The target is a nuclear transport factor 2 family protein.

Target sequence: MSEQNVQLFQKAYDAFNRRDVEANLALMDDDVEGVPRVAAIESSYHGHEGTRRWWKDLLDAFPDMTAEVGEVRELGDVTVGAVHLRGRGAGSDIPSDQRVWQVCRWRHGKCIWWGIFDAQDEALKAVGLGE

Starting antibody Fv, with heavy chain (HC) and light chain (LC) each numbered sequentially: VH: EVQLLQSGAELVRPGALVKLSCKASGFNLTVDRIHWVKQRPEQGLEWFGWILARVEFTIYDPKFQGKASITADTSSNTAYLQLSSLTSEDTAVYYCAGDNIKLNALDYWGQGTSVTVSS VL: DVLMTQTPLSLPVSLGDQASISCRSSQSLLHSNGNNYLEWYLQKPGQSPKLLIYKASNRASGVPDRFSGSGSGTDFTLKISRVEAEDLGVYYCFQSNEDPDTFGGGTKLEIK

Predicted complex (target, then binder):
Amino acid sequence: MSEQNVQLFQKAYDAFNRRDVEANLALMDDDVEGVPRVAAIESSYHGHEGTRRWWKDLLDAFPDMTAEVGEVRELGDVTVGAVHLRGRGAGSDIPSDQRVWQVCRWRHGKCIWWGIFDAQDEALKAVGLGE
Amino acid sequence: EVQLLQSGAELVRPGALVKLSCKASGFNLTVDRIHWVKQRPEQGLEWFGWILARVEFTIYDPKFQGKASITADTSSNTAYLQLSSLTSEDTAVYYCAGDNIKLNALDYWGQGTSVTVSS
Amino acid sequence: DVLMTQTPLSLPVSLGDQASISCRSSQSLLHSNGNNYLEWYLQKPGQSPKLLIYKASNRASGVPDRFSGSGSGTDFTLKISRVEAEDLGVYYCFQSNEDPDTFGGGTKLEIK
């Protein structure tokens, strides 16, 4: 339906892959709430300061992490995107190769809430779209 | 203190093209949106669109798509509105306005640029 | 597009009167995060618009407390408890919940 939020989802990950935190923050509401399930020190990350801490926590754990965006579904103000994360653990140098699903809720061109899930059905249920 | 300083008045002929500027100080185009708003003489406000400059993303009111082009240069902290194929309907004052990200509202306004299209 | 309908179009008042301006939207402006993305602006003669109210009921910095916003969903009201001369001008409601963003048609507050 609206391709706007699908494009913004892709731009957020493009920003991540080039380490442009300012471009990513441009897509984040001042009051954004993030709930990651990987490489997190906190259970949730709030606002632009929290987004910077999430990037630090993630990249401290996986300094070379990259993301490949797969299918992104848009349902109303929500995007659910398949993302293939690759990187190596800091210090251990052990490869990590994960497929995750990121949910983003959008308002007026800004993400107000996001969550990362390791199963698609859980991602859909989290925003009331499960079967 | 946030200031949005717009370029000077324009007197142009039908069919011409004009590019208006909006230079920001105290406002960071990297993370905050700039909107453009049109006001024809003795009429109300019409929203044109907004830009997120850092990610090169714009949204337009469909009525003005093709008429208007919104761009920005983050290195000079300046947003632009280009209007093409001008007609008398384009005679108006054009405002730029900036989001205050903490309010999610247009807290900052330029002084407006008058564009007059005369034959 | 979200249609924003303001009433009245013109509101003549005496200084010191209470004034009330209505704004209705064709779609709910209540977001799932609990906020109504409805704003009020004042444009005084010869000036740029100025933000008065954001998220339906919050006064912007420097706005006197005689201005109050209320409402939720599709029906919103701006009230001025005691109109002063500097309050005269055109009031616009504006929604930023859905693109394209849209203004109401305006309400001119003027002296009787």
């Amino acid at each position: 339906m609206s391709e706007q939020n699908v494009q913004l989802f892709q731009k957020a990950y493009d920003a991540f892959n080039r380490r442009d935190v300012e471009a990513n923050l441009a897509l984040m509401d001042d009051d954004v709430e993030g709930v990651p399930r990987v490489a997190a020190i906190e259970s949730s990350y709030h606002g632009h300061e929290g987004t910077r801490r999430w990037w630090k926590d993630l990249l401290d754990a996986f300094p070379d992490m990259t993301a490949e965006v797969g299918e992104v579904r848009e349902l109303g103000d929500v995007t659910v995107g398949a993302v293939h994360l690759r990187g190596r653990g800091a210090g251990s140098d052990i490869p990590s190769d994960q497929r995750v699903w990121q949910v983003c809720r959008w308002r007026h061109g800004k993400c107000i809430w996001w969550g990362i899930f390791d199963a698609q059905d859980e991602a859909l249920k989290a925003v009331g779209l499960g079967e | 203190e946030v200031q949005l300083l717009q370029s000077g008045a324009e007197l142009v002929r039908p069919g011409a093209l004009v590019k208006l500027s909006c230079k920001a100080s105290g406002f960071n185009l990297t993370v905050d949106r700039i909107h453009w708003v049109k006001q024809r003489p003795e009429q109300g406000l019409e929203w044109f669109g907004w830009i997120l400059a850092r990610v090169e993303f714009t949204i337009y009111d469909p009525k003005f798509q093709g008429k208007a082009s919104i761009t920005a240069d983050t290195s000079s902290n300046t947003a632009y509105l280009q209007l093409s194929s001008l007609t008398s309907e384009d005679t108006a004052v054009y405002y730029c306005a900036g989001d205050n990200i903490k309010l999610n509202a247009l807290d900052y306004w330029g002084q407006g640029t008058s564009v007059t299209v005369s034959s | 597009d979200v249609l924003m309908t303001q009433t009245p179009l013109s509101l003549p008042v005496s200084l010191g009167d209470q004034a009330s301006i209505s704004c209705r939207s064709s779609q709910s402006l209540l977001h799932s995060n609990g906020n109504n993305y409805l704003e009020w602006y004042l444009q005084k003669p010869g000036q740029s618009p100025k933000l008065l109210i954001y998220k339906a009921s919050n006064r912007a910095s420097g706005v006197p407390d005689r201005f109050s916003g209320s409402g939720s969903g599709t029906d919103f009201t701006l009230k001025i408890s005691r109109v002063e001369a500097e309050d005269l001008g055109v009031y616009y409601c504006f929604q930023s919940n859905e693109d394209p963003d849209t203004f109401g048609g305006g309400t001119k507050l003027e002296i009787k």

All structures and outcomes here are computed, and none has been confirmed by experiment.

## Trial 1

What happens with asparagine in place of HC Leu52 and phenylalanine in place of HC Ile101?

Result: Computed binding drops sharply, so the starting design remains the baseline. Leu52 in CDR-H2 rests against target Ala26, and Ile101 in CDR-H3 against target Asp30. The variant cannot be placed reliably, and either added polarity or added bulk could be responsible.

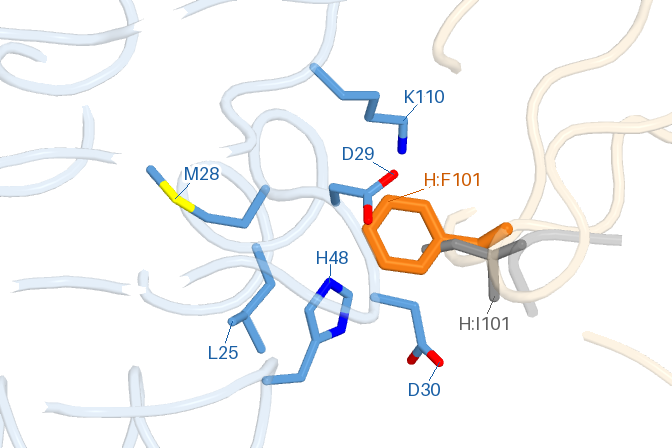
Phenylalanine (orange) in place of HC Ile101 (gray), overlaid on the baseline pose, with target residues including Asp30 and His48 in blue. Throughout, dashed lines are the polar contacts of just the one model drawn; the description keeps to bonds found in a majority of the models.

## Trial 2

How does tryptophan in place of both HC Val31 and LC Tyr37 fare?

Result: It underperforms badly in silico. In the baseline, Val31 in CDR-H1 makes a backbone hydrogen bond to target Lys110, while Tyr37 in CDR-L1 lies against target Arg107. Two bulky indoles may crowd these sites, though no dependable structure shows it.

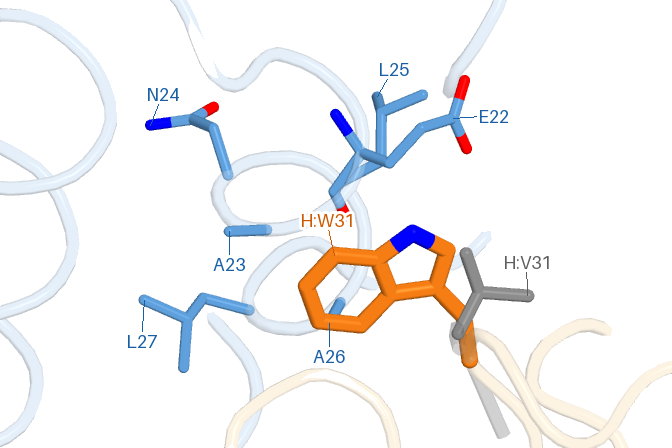
Tryptophan in place of HC Val31, overlaid near target Glu22 through Leu27.

## Trial 3

What follows from phenylalanine in place of HC Arg54 and glutamate in place of HC Lys102?

Result: The pair is predicted to be strongly deleterious. Arg54 in CDR-H2 forms a salt bridge with target Asp20, as Lys102 in CDR-H3 does with target Asp30. The new pose is uncertain, but removing both positive charges and adding a negative one probably suits these acidic partners poorly.

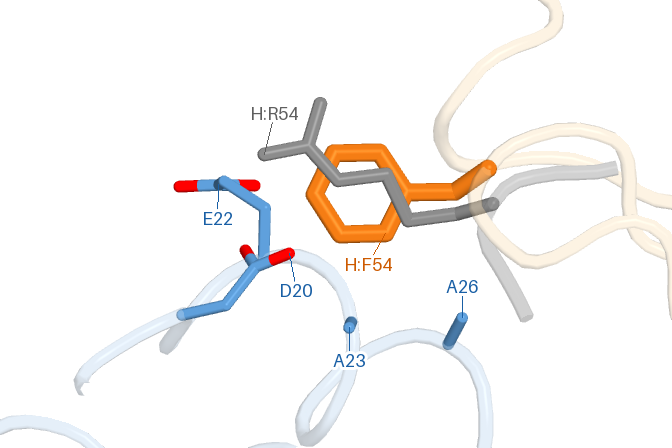
Phenylalanine in place of HC Arg54, overlaid near target Asp20, Glu22 and Ala23.

## Trial 4

What does isoleucine in place of HC Glu56 do?

Result: Computed binding falls steeply, leaving no reliable pose. This CDR-H2 glutamate only grazes target Lys11, so direct contacts do not explain the loss. Its charge may complement the lysine from a distance, or isoleucine may distort the loop.

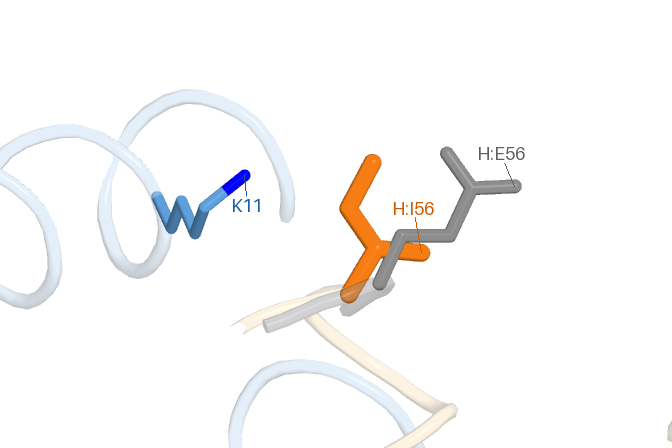
Isoleucine in place of HC Glu56, overlaid near target Lys11.

## Trial 5

What is the effect of tyrosine in place of HC Ile101 and serine in place of LC Asp101?

Result: The variant underperforms in silico and is set aside. Tyrosine keeps the contact with target Asp30 and reaches target His48, while HC Lys102 trades its salt bridge for simple packing. In CDR-L3, serine loses the aspartate's hydrogen bond to target His108. HC Arg33 also loses a bond to that histidine, although the LC Ser96 backbone gains one. A looser hold on the histidine is a plausible cause, but neither substitution is tested alone.

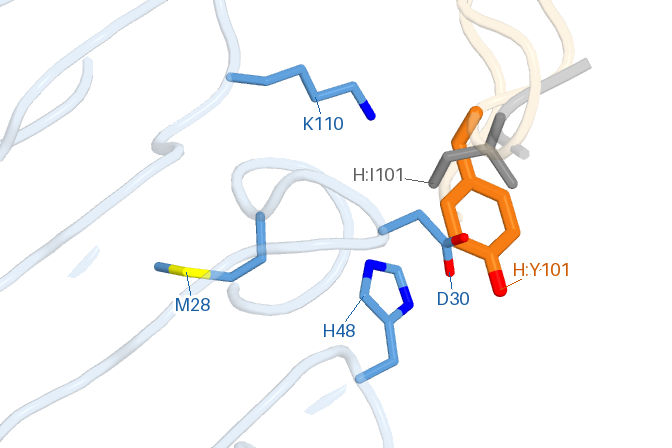
Tyrosine in place of HC Ile101, with target Asp30 and His48.

## Trial 6

How does threonine in place of LC Ser96 compare with the baseline?

Result: It is predicted to be beneficial and becomes the baseline. This CDR-L3 residue keeps its backbone hydrogen bond to target Arg107 and its packing against target His108, and adds a second hydrogen bond to the arginine. The extra methyl group may orient the hydroxyl. Nearby, HC Arg33 no longer sits close to the like charge of target Arg107, though HC Trp50 loses contact with the histidine.

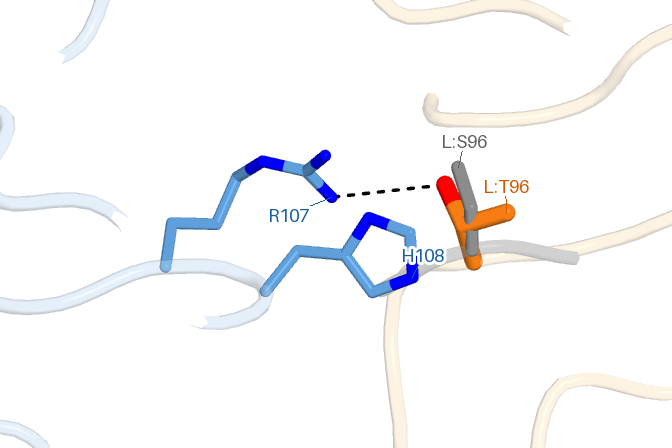
Threonine in place of LC Ser96, with target Arg107 and His108.

## Trial 7

What happens with glycine in place of HC Arg54 and asparagine in place of LC Asp99?

Result: Computed binding goes far down, and the antibody adopts a different pose. The arginine's contacts with target Asp20, Glu22 and Ala23 vanish, and glycine merely brushes target Arg37 and Ala40. In CDR-L3, asparagine loses the aspartate's faint contacts with target Gln4 and His108. Removing the arginine seems the likelier cause, since it held more of the interface.

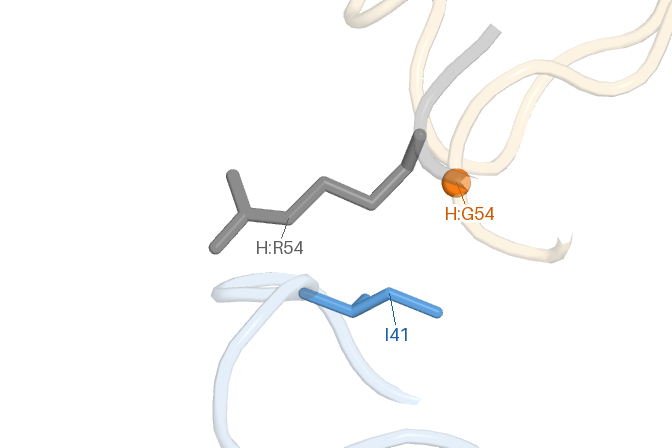
Glycine in place of HC Arg54, with the binders superimposed and target Ile41 drawn.

## Trial 8

What comes of leucine in place of HC Arg33 and glycine in place of HC Arg54?

Result: The pair underperforms severely in silico, with no trustworthy pose. Arg33 in CDR-H1 hydrogen bonds to the backbone and side chain of target His108, which a leucine side chain cannot do. Glycine again removes the salt bridge to target Asp20, so leucine's share of the loss is unknown.

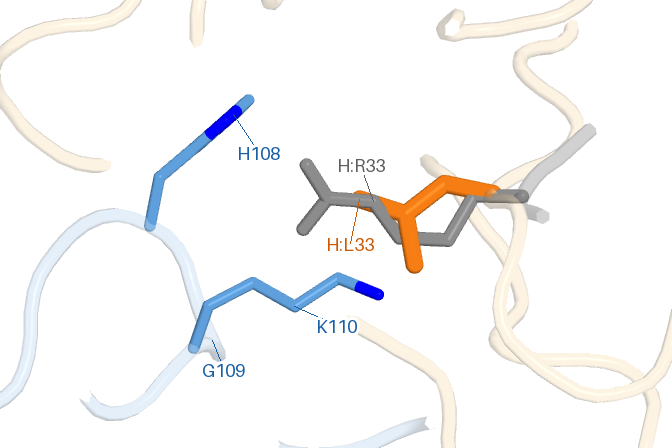
Leucine in place of HC Arg33, overlaid near target His108, Gly109 and Lys110.

## Trial 9

How does histidine in place of HC Val55 fare?

Result: It is predicted to be highly deleterious. Val55 in CDR-H2 nestles among the target's helical residues Lys11, Ala23 and Leu27, and its backbone hydrogen bonds to the lysine. The variant has no convincing placement, suggesting that a larger, polar ring fits this mostly nonpolar site poorly.

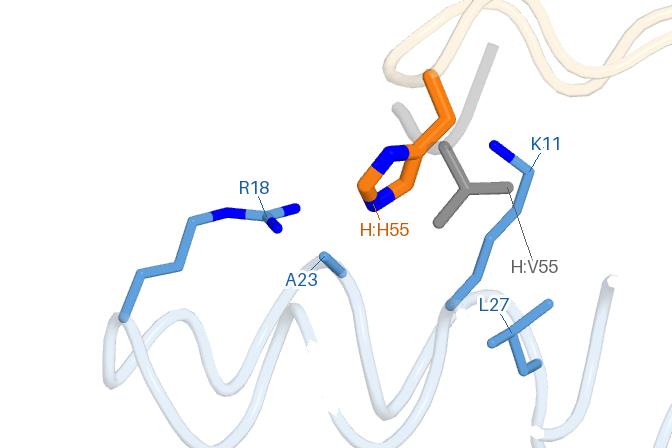
Histidine in place of HC Val55, overlaid near target Lys11, Ala23 and Leu27.

## Trial 10

What do phenylalanine in place of LC Tyr37 and asparagine in place of LC Thr96 do?

Result: Computed binding goes down. Phenylalanine still lies against target Arg107, but asparagine keeps only the backbone hydrogen bond to it. HC Asn104 also loses its bond to target Asp29. This fits a useful role for threonine's extra bond, although the missing tyrosine hydroxyl could matter too.

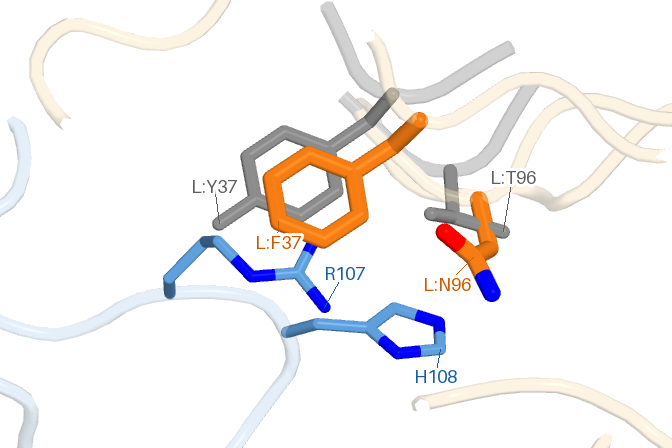
Asparagine in place of LC Thr96 and phenylalanine in place of LC Tyr37, with target Arg107 and His108.

## Trial 11

What follows from serine in place of LC His31 and tryptophan in place of LC Thr96?

Result: The variant underperforms by a wide margin in silico. Both original residues touch target Arg107, with His31 reaching it from CDR-L1. Serine may be too short and tryptophan too large, but the new pose is too uncertain to tell.

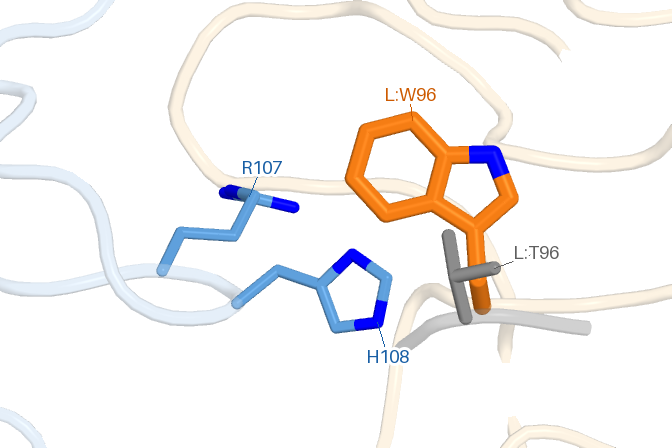
Tryptophan in place of LC Thr96, with target Arg107 and His108.

## Trial 12

What is the effect of histidine in place of HC Phe57 and isoleucine in place of LC Tyr37?

Result: Computed binding plunges, and no reliable complex emerges. Phe57 in CDR-H2 covers Gln4, Gln7, Leu8 and Lys11 along a target helix, where a smaller, more polar ring probably packs less well. Isoleucine also removes the aromatic surface beside target Arg107, so either change could contribute.

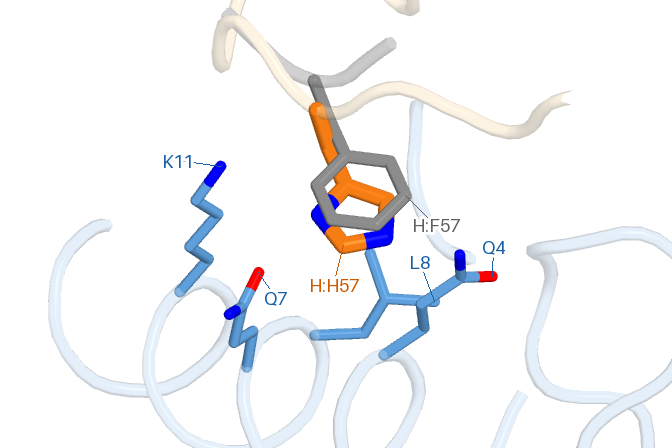
Histidine in place of HC Phe57, with target Gln4, Gln7, Leu8 and Lys11.

## Trial 13

What happens with glutamine in place of HC Arg33 and tyrosine in place of LC Asp99?

Result: The pair outperforms the baseline in silico, and both substitutions are carried forward. Glutamine preserves the hydrogen bonds to target His108. It gives up packing against target Lys110 but also removes a positive charge beside it. Tyrosine settles against the histidine that aspartate only skimmed, HC Trp50 regains contact there, and HC Val31 now meets target Ala26. Reduced repulsion and fuller packing may both help.

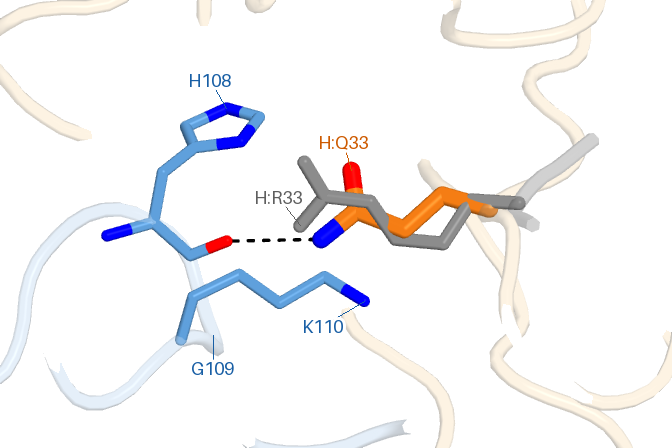
Glutamine in place of HC Arg33, with target His108, Gly109 and Lys110.

## Trial 14

How do isoleucine in place of HC Leu29 and tyrosine in place of HC Ile101 fare?

Result: Computed binding goes up, giving a new baseline. Position 29 in CDR-H1 has no consistent target contact before or after, so any effect is probably indirect. Tyrosine spans target Asp30 and His48, HC Gln33 gains packing against target Lys110, and HC Lys102 again exchanges its salt bridge for packing. The same tyrosine appears in trial 5, which points to the LC serine as the liability there, although the backgrounds differ.

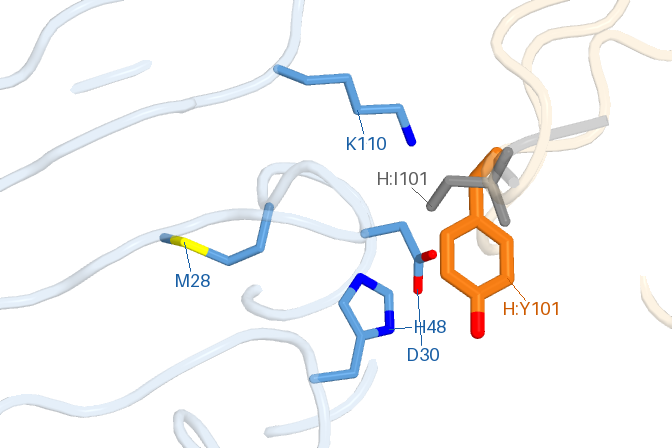
Tyrosine in place of HC Ile101, with target Met28, Asp30, His48 and Lys110.

## Trial 15

What comes of isoleucine in place of HC Val31 and lysine in place of LC Tyr37?

Result: The combination is predicted to be strongly deleterious. Isoleucine keeps the backbone bond to target Lys110 but loses contact with target Ala26. Lysine puts a positive charge beside target Arg107, and LC Thr96 loses its backbone bond to that arginine. HC Gln33 and HC Phe57 also lose packing against target Lys110 and Lys11, respectively. Charge repulsion is a likely contributor.

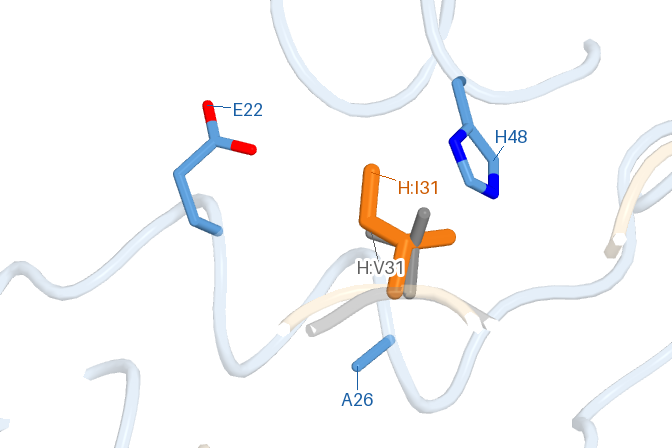
Isoleucine in place of HC Val31, with target Glu22, Ala26 and His48.

## The final design

The best design comes from trial 14 and far outperforms the start in silico. It carries Ile29, Gln33 and Tyr101 in HC, and Thr96 and Tyr99 in LC.

Final sequence: VH: EVQLLQSGAELVRPGALVKLSCKASGFNITVDQIHWVKQRPEQGLEWFGWILARVEFTIYDPKFQGKASITADTSSNTAYLQLSSLTSEDTAVYYCAGDNYKLNALDYWGQGTSVTVSS VL: DVLMTQTPLSLPVSLGDQASISCRSSQSLLHSNGNNYLEWYLQKPGQSPKLLIYKASNRASGVPDRFSGSGSGTDFTLKISRVEAEDLGVYYCFQTNEYPDTFGGGTKLEIK

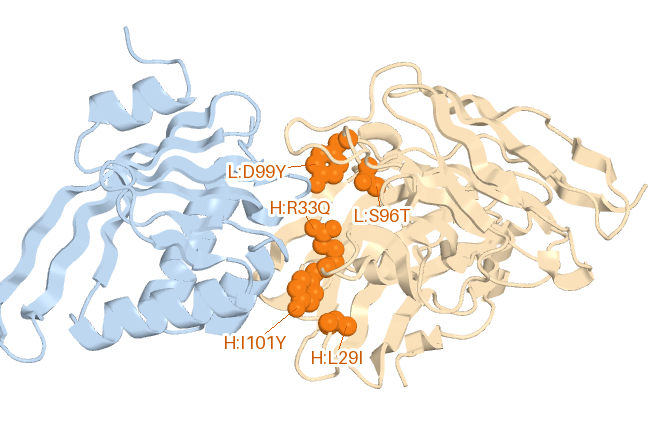
The final complex, with the target pale blue, the binder pale orange and the substituted side chains as orange spheres.

The predictions favor surrounding target Arg107, His108 and Lys110 with hydrogen bonding groups (HC Gln33, LC Thr96 and LC Asp101) and aromatic rings (HC Trp50, LC His31, LC Tyr37 and LC Tyr99). Against the target helices, they favor compact nonpolar side chains at HC 31, 52 and 55, phenylalanine at HC 57, and arginine at HC 54 facing target Asp20. Near target Asp29, Asp30 and His48, the preferred design uses HC Asn104, Lys102 and Tyr101, and the lysine's salt bridge appears dispensable.

The predictions argue against positive charge beside the target's basic patch, bulky replacements at HC 31, HC 55 or LC 96, and removing HC Arg54 or Glu56. Only the substitutions at HC 55, HC 56 and LC 96 include tests made alone, so the other preferences are less certain.